Designing a minibinder against Immunity protein 21

A tryptophan on a beta strand is the landmark of this site on Immunity protein 21, from Streptomyces. An isoleucine and a histidine follow it along the strand, and loops rich in acidic residues lie nearby. We begin with an 86-residue minibinder that meets this surface with its own strands and loops.

Target sequence: MRQRAIEGREWLETDGGPFLLAPVSLLPSWTGYEGDYDLVIEGTDAGRSECYLLPGRNVVVLGDEPLATTVMEARSLIVQWIHSDSEDDLRVHASEVDLDSIAWREGPLLESDGCLALMDAALPGAEATEDSVFVLEHDAGTFRVDSAEVPLAPHCAAKLHRLVPVKAS

Starting binder: MEIKIRKTATSSGQRYYKDEDTGLVIVIILRRGKKPGEYDARVRAYREDETEPVFERIVSIEKEKAEEVADELAEEFAEELKELLK

A model of the two together, with the target as the first chain:
């Protein structure tokens, strides 16, 4: 679990592939580039550009883009950098955007026991460190991972994902 | 004619430029290529208030050279875009 050092979270980056979102408990078994990442690459090669649930796994792949990614925990929001004049501008606008005004694309369902990990899909979970993973804490349950590309301001655009708790109905 | 682009931001895998003549934002993203040791630079141009690129080019490069050539790719791309968007 990351400790707060300053306002805002650092940006995570990948080594050129997509991010995953998965329960922290899955990480010891996620082999990353040693094997499991092949499944992620197969999805990218098949043209899967939206968030999707990896077949047979409780893992969501956050599209096919290696965008720099951060989180805004207070908003249950994952922020991916499309373009901005500066990091600070992007953070400010993402913190202020009216989430209810966004035309979200509803995405896959993900099960969580209260802690989700966000990291480079190529990273073996056994190699994850505080500098390479964000842990998102929340109530246990099922979440829908929604996505949207948002022109936050005239000089600022982001891809956003939100975690929406859903009831078993 | 002098190309007027400036670097606006950088992360380790992404480089951001603004073309002051056209107002377009140029983003260069380093992607893992198909072969070991190869990377692709995805060069995209965006209008400032949009999330979909108006143009995209993918250039195969060596990972070790990506940062050294990024500014040159941005200048080449900005020049090409002026012709394409006329």
């Amino acid at each position: 679990m990351r400790q707060r050092a300053i306002e805002g979270r650092e940006w995570l980056e990948t080594d050129g592939g997509p991010f995953l979102l998965a329960p922290v408990s899955l990480l010891p078994s996620w082999t990353g580039y040693e094997g499991d990442y092949d499944l992620v690459i197969e999805g990218t090669d098949a043209g899967r550009s939206e968030c999707y649930l990896l077949p047979g796994r409780n893992v969501v792949v956050l599209g096919d883009e290696p965008l720099a990614t951060t989180v805004m925990e207070a908003r249950s929001l994952i922020v991916q950098w499309i373009h901005s004049d500066s990091e600070d501008d992007l953070r400010v606008h993402a913190s202020e955007v009216d989430l209810d005004s966004i035309a979200w694309r509803e995405g896959p369902l993900l099960e969580s026991d209260g802690c989700l990990a966000l990291m480079d899909a190529a990273l073996p979970g056994a190699e994850a460190t505080e500098d390479s993973v964000f842990v998102l804490e929340h109530d246990a349950g099922t979440f829908r991972v929604d996505s949207a590309e948002v022109p936050l301001a005239p000089h600022c655009a982001a891809k956003l994902h939100r975690l929406v708790p859903v009831k078993a109905s | 004619m002098e190309i007027k682009i400036r670097k606006t931001a950088t992360s380790s895998g992404q480089r951001y430029y603004k073309d002051e003549d056209t107002g377009l934002v140029i983003v260069i993203i380093l992607r893992r290529g198909k072969k070991p040791g190869e990377y692709d630079a995805r060069v995209r141009a965006y209008r400032e208030d949009e999330t979909e690129p108006v143009f995209e080019r993918i250039v195969s490069i060596e990972k070790e050279k990506a940062e050294e050539v990024a500014d040159e790719l941005a200048e080449e791309f900005a020049e090409e875009l002026k012709e394409l968007l006329k």

Every structure here is a computed model, and every verdict on binding is a prediction drawn from that model, not a measurement. Each candidate is built on the best design so far, the current lead, and compared with it. Replacements are always in the binder.

Our first candidate combines Y16K and Y46Q, and it is predicted to bind far worse. In the starting binder, Y16 lies against the target's W81 and H83, and Y46 against its I82 and H83. With both rings gone, the model finds no reliable placement for the binder, and we cannot tell which replacement matters more.

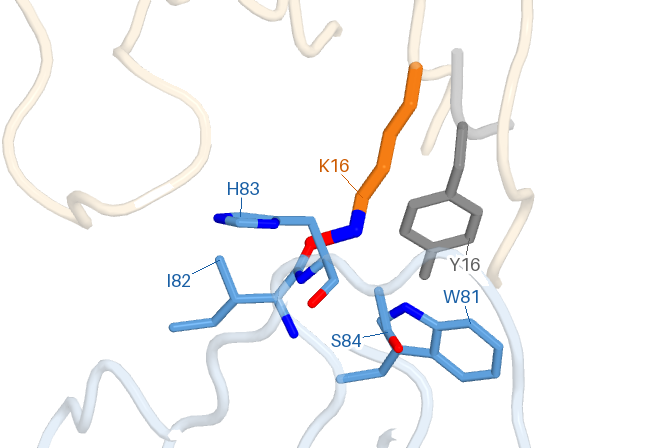
Y16K beside target W81, I82, H83 and S84, with the old side chain in gray, the new one in orange and target residues in blue. Here and below, any dashes link polar atoms that lie close in one sampled model; the text counts only contacts that most of the models share.

With Y46D and D49E, predicted binding is reduced. Aspartate at 46 only grazes the target's I82, and E49 gives up the faint contact D49 had with target P151 and P154. A short, charged side chain is plausibly a poor cover for isoleucine, though either replacement could contribute.

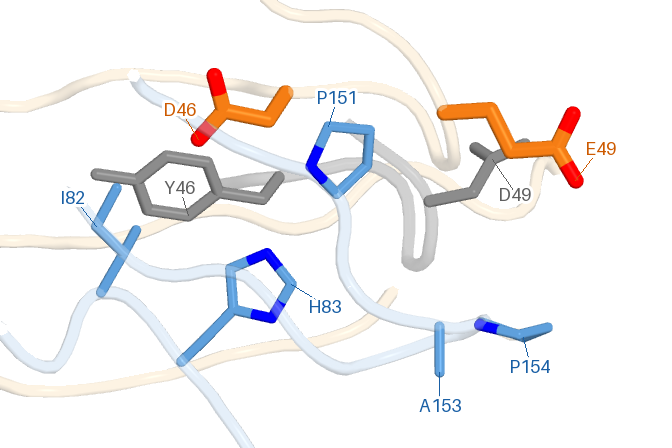
Y46D and D49E near target I82, H83, P151 and P154.

Next come Q14M and R31K, a pair predicted to bind worse. The binder's Q14 hydrogen-bonds to the target backbone at A68 and W81; methionine cannot do the same and rests against target I82 instead. K31 keeps the contact with target P66 and adds a salt bridge to D64, so suspicion leans toward the lost glutamine.

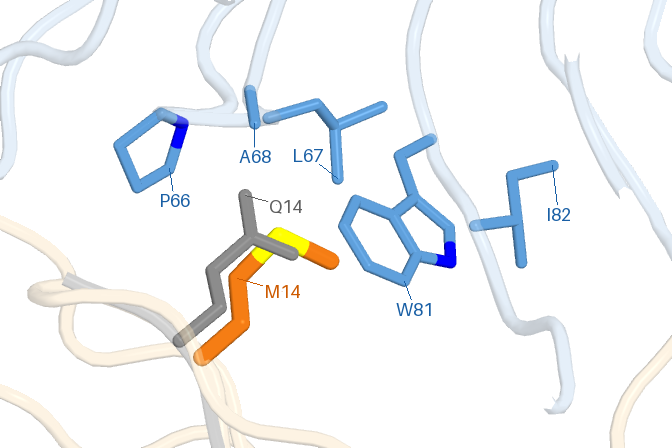
Q14M among target P66, L67, A68, W81 and I82.

Now take E50S alone: predicted binding is improved, and this becomes the current lead. Either residue bonds to the target's H83 through its backbone. Elsewhere, binder R31 gains a salt bridge to target D64, while binder G13 loses a hydrogen bond to target E13. Shedding a negative charge may help against so acidic a target, but the local contacts do not explain the gain.

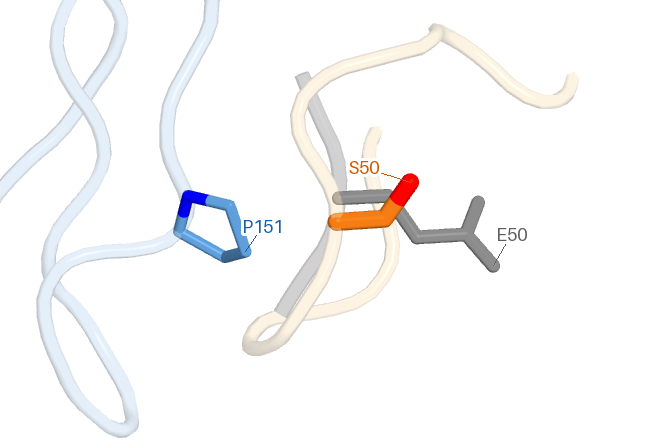
E50S with target P151.

The candidate carrying S11K and K63H is predicted to bind worse. Binder S11 brushes the target's E13 and K63 forms a salt bridge with its D15, whereas neither new residue holds a lasting contact. Merely putting a lysine near an acid does not secure an ion pair.

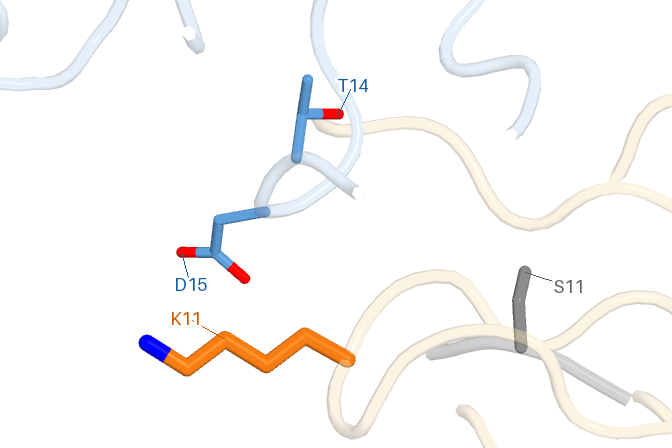
S11K near target T14 and D15, with the old binder superimposed on the new pose.

A9L, on the binder's first strand, reduces predicted binding. Leucine touches the target's W81 just as alanine does, but the bridge from binder R31 to target D64 disappears, even as other contacts form. Perhaps the extra bulk nudges the binder out of position.

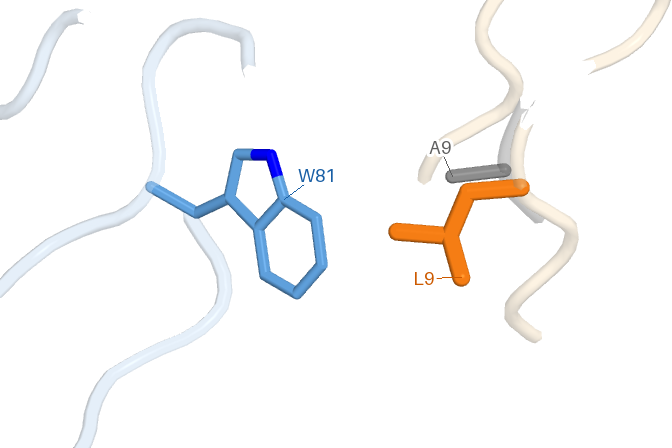
A9L against target W81.

When we try Q14K by itself, predicted binding is sharply reduced. In the current lead, this glutamine lies against target L67 and hydrogen-bonds to the backbone of P66 and A68. With lysine, no trustworthy pose emerges. An amide can both donate and accept hydrogen bonds, which probably suits this stretch of backbone in a way that neither lysine nor methionine can match.

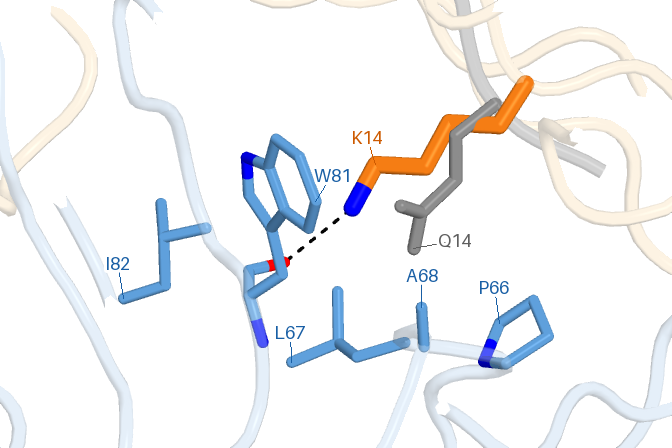
Q14K among target P66, L67, A68, W81 and I82.

The Y16N candidate is predicted to bind better, and we carry it forward. Tyrosine leans on the target's W81 and H83, while asparagine only skims them and I82. Meanwhile, binder Q14 settles against W81. The smaller residue may be making room for its neighbor.

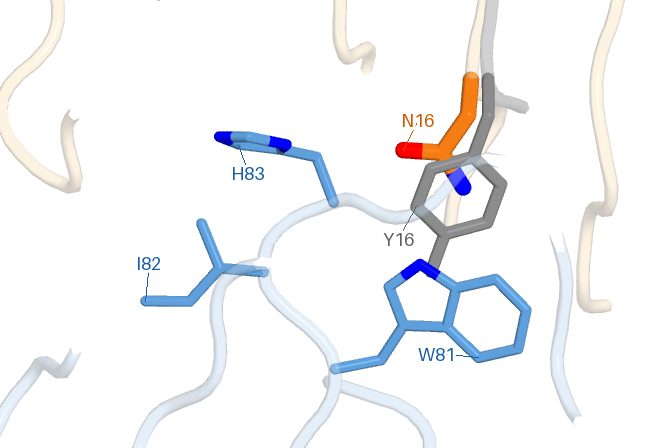
Y16N beside target W81, I82 and H83.

For V25A with R31P, predicted binding is greatly reduced. Alanine still reaches the target's H83, but proline loses both the arginine's salt bridge to target D64 and its contact with P66. The adjacent binder R32 also lets go of target G16 and I41. Proline lacks a backbone NH and may distort the strand, although it is not tested alone.

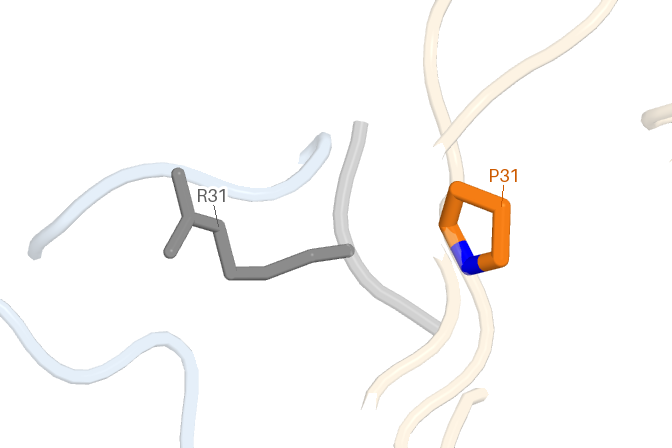
R31P, with the old binder superimposed on the new pose and no target residue near enough to be drawn.

Pairing V27F with Y46V gives a candidate predicted to bind much worse. F27 makes firmer contact with the target's I82, but V46 leaves I82 and scarcely reaches H83. Binder Q14 also loses its bond to target A68 and its contact with W81. A ring at 27 seems unable to stand in for the one at 46.

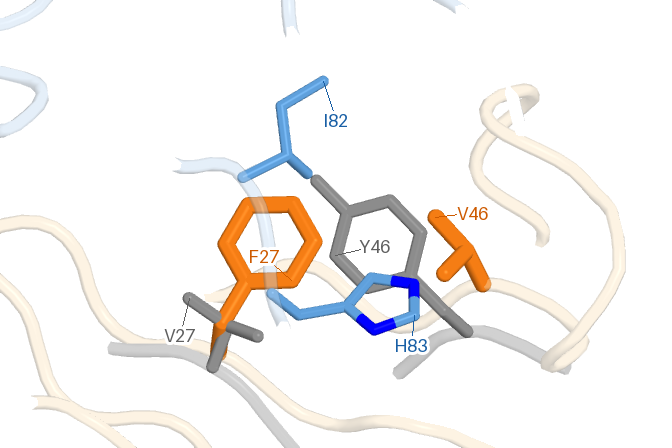
V27F and Y46V beside target I82 and H83.

T8I together with R31G is predicted to bind worse. I8 drops the threonine's light touch on target S84 and D85. Glycine has no side chain to reach target D64 or P66 and merely brushes D15 and G16. The missing arginine is the likelier cause, since it had more contact to lose.

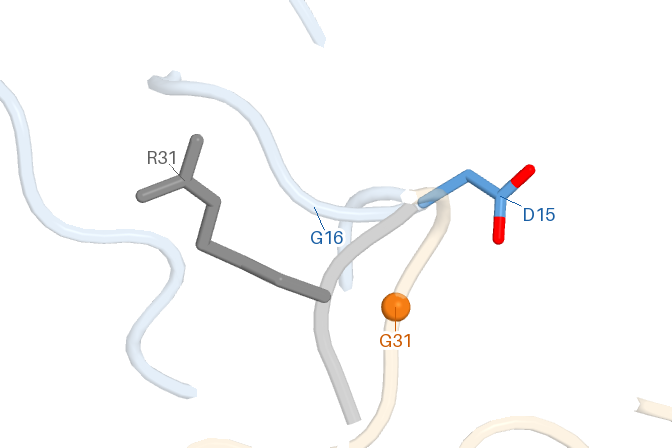
R31G near target D15 and G16, with the old binder superimposed on the new pose.

With N16L and Y39R, the candidate is predicted to bind far worse. Leucine presses against the target's W81 and H83, and R39 forms a salt bridge with target D15, where tyrosine made a hydrogen bond. Both look attractive, and the contacts do not account for the outcome.

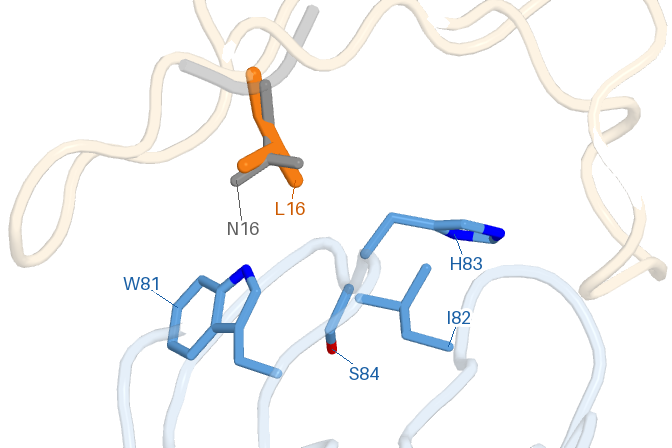
N16L beside target W81, I82, H83 and S84.

We turn to T8L and S11F: predicted binding is improved, and both enter the current lead. L8 makes closer contact with the target's D85 than threonine did. Where serine only grazed target E13, F11 nestles among the target's W11, E13, A68 and W81. Burying a ring beside tryptophans is an appealing explanation, though the pair shares the credit. One possible cost is that binder E48 now sits near the similarly charged target D85.

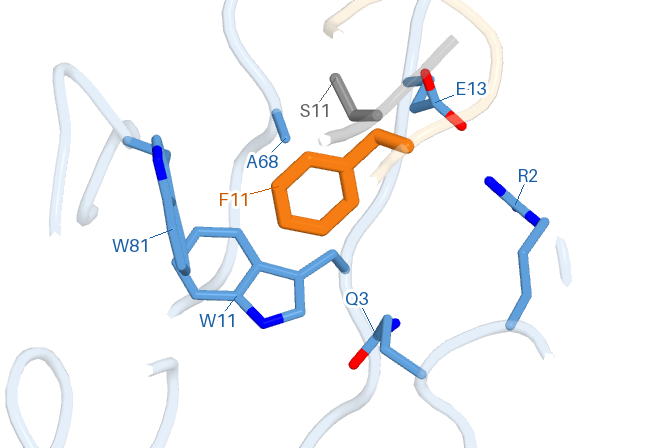
S11F among target W11, E13, A68 and W81.

T10V and R42K leave predicted binding essentially unchanged, so we keep the current lead. Neither residue at 10 engages the target consistently, and K42 preserves the arginine's salt bridge to target E65. Either positive side chain appears to serve here.

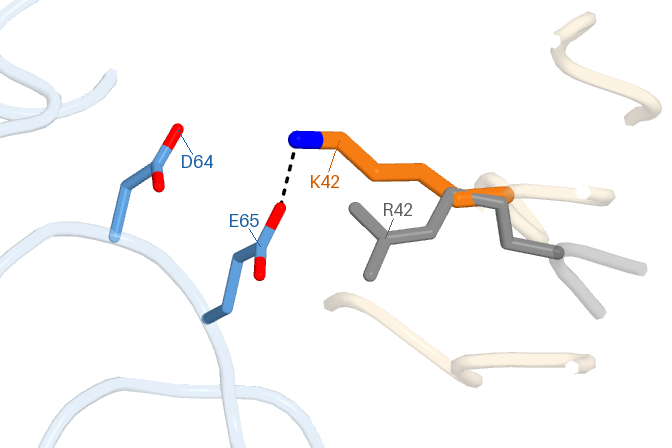
R42K near target D64 and E65.

The candidate with S12R and E48P is predicted to bind better and takes over as the current lead. R12 keeps the serine's backbone bond to target E13, adds further contact there and forms a salt bridge with target D15, which binder Y39 and K63 now release. P48, in a loop, lies lightly along target H83 and the stretch from A153 to C156, and the acid near target D85 is gone. Both replacements make the binder more positive, which plausibly suits this surface, but their effects cannot be separated.

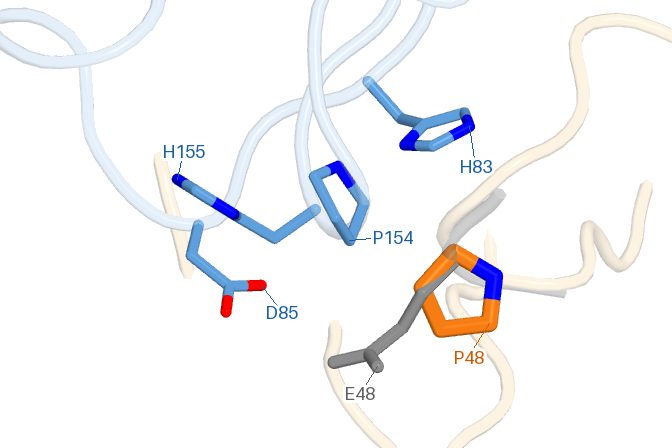
E48P near target H83, D85, P154 and H155.

After G13T, predicted binding is about the same, and the glycine stays. Threonine improves on glycine's faint contacts, touching target D15 and P66 and hydrogen-bonding to the P66 backbone. However, binder R12 loses a bond to the backbone of target E13, and binder N16 leaves target W81. Gains and losses may simply cancel.

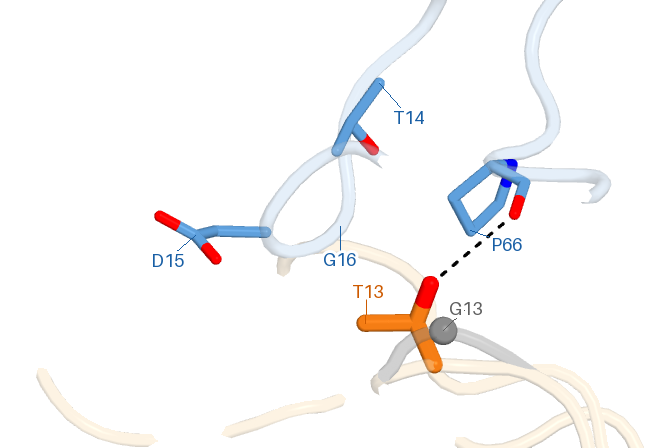
G13T among target T14, D15, G16 and P66.

Combining A9E with R31P greatly reduces predicted binding. E9 gives up the alanine's contact with target W81 and brings a negative charge close to target E87. Proline again forfeits the contacts with target D64 and P66. Either could be damaging.

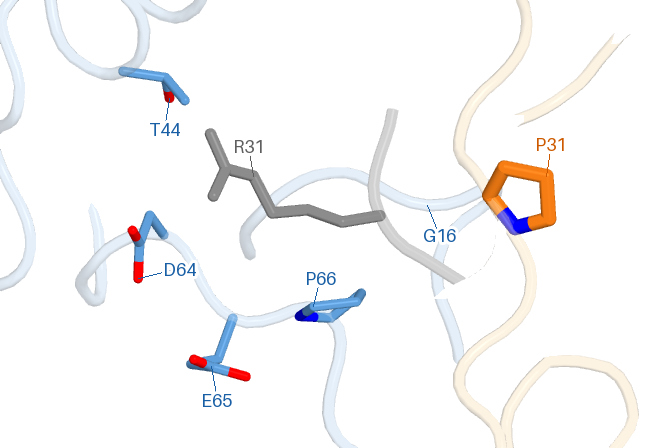
R31P with target G16, T44, D64, E65 and P66.

The best design overall is therefore the lead that emerged with S12R and E48P, and it also carries T8L, S11F, Y16N and E50S. It is predicted to bind far better than the starting binder, with a confidently modeled interface.

Final binder: MEIKIRKLATFRGQRNYKDEDTGLVIVIILRRGKKPGEYDARVRAYRPDSTEPVFERIVSIEKEKAEEVADELAEEFAEELKELLK

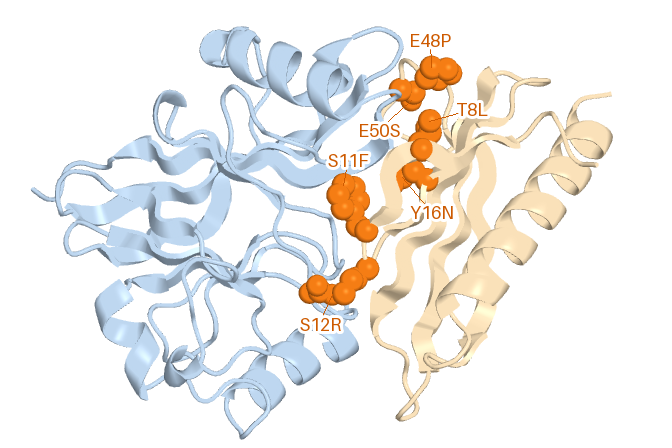
The final complex, with the target in pale blue, the binder in pale orange and side chains that differ from the start as orange spheres.

So what does this target want? Around its W81, the predictions favor a small alanine at binder position 9, a glutamine at 14 to bond with the target backbone, and asparagine over tyrosine at 16. Phenylalanine at 11, introduced alongside leucine at 8, reaches both target tryptophans. Along target I82 and H83, the favored design keeps Y46 and V25, with serine at 50 bonding through its backbone and T51 resting against target I82 and E149 to P151.

Across the acidic surface, the predictions favor positive side chains on the binder: R12 facing target D15, K18 facing D85, R31 facing D64, R32 facing D45, and R42 and R44 facing E65, with lysine also tolerated at 42. Neutral residues are preferred to glutamate at 50 and, on the evidence of a paired change, at 48.

The clearest things to avoid are lysine at 14 and leucine at 9. Every candidate that replaces Y46 or R31 is also predicted to bind worse, most severely at 31 with proline, though each carries a second replacement. Above all, the predictions favor side chains whose size and chemistry fit their neighbors, and an added contact alone is no promise of that.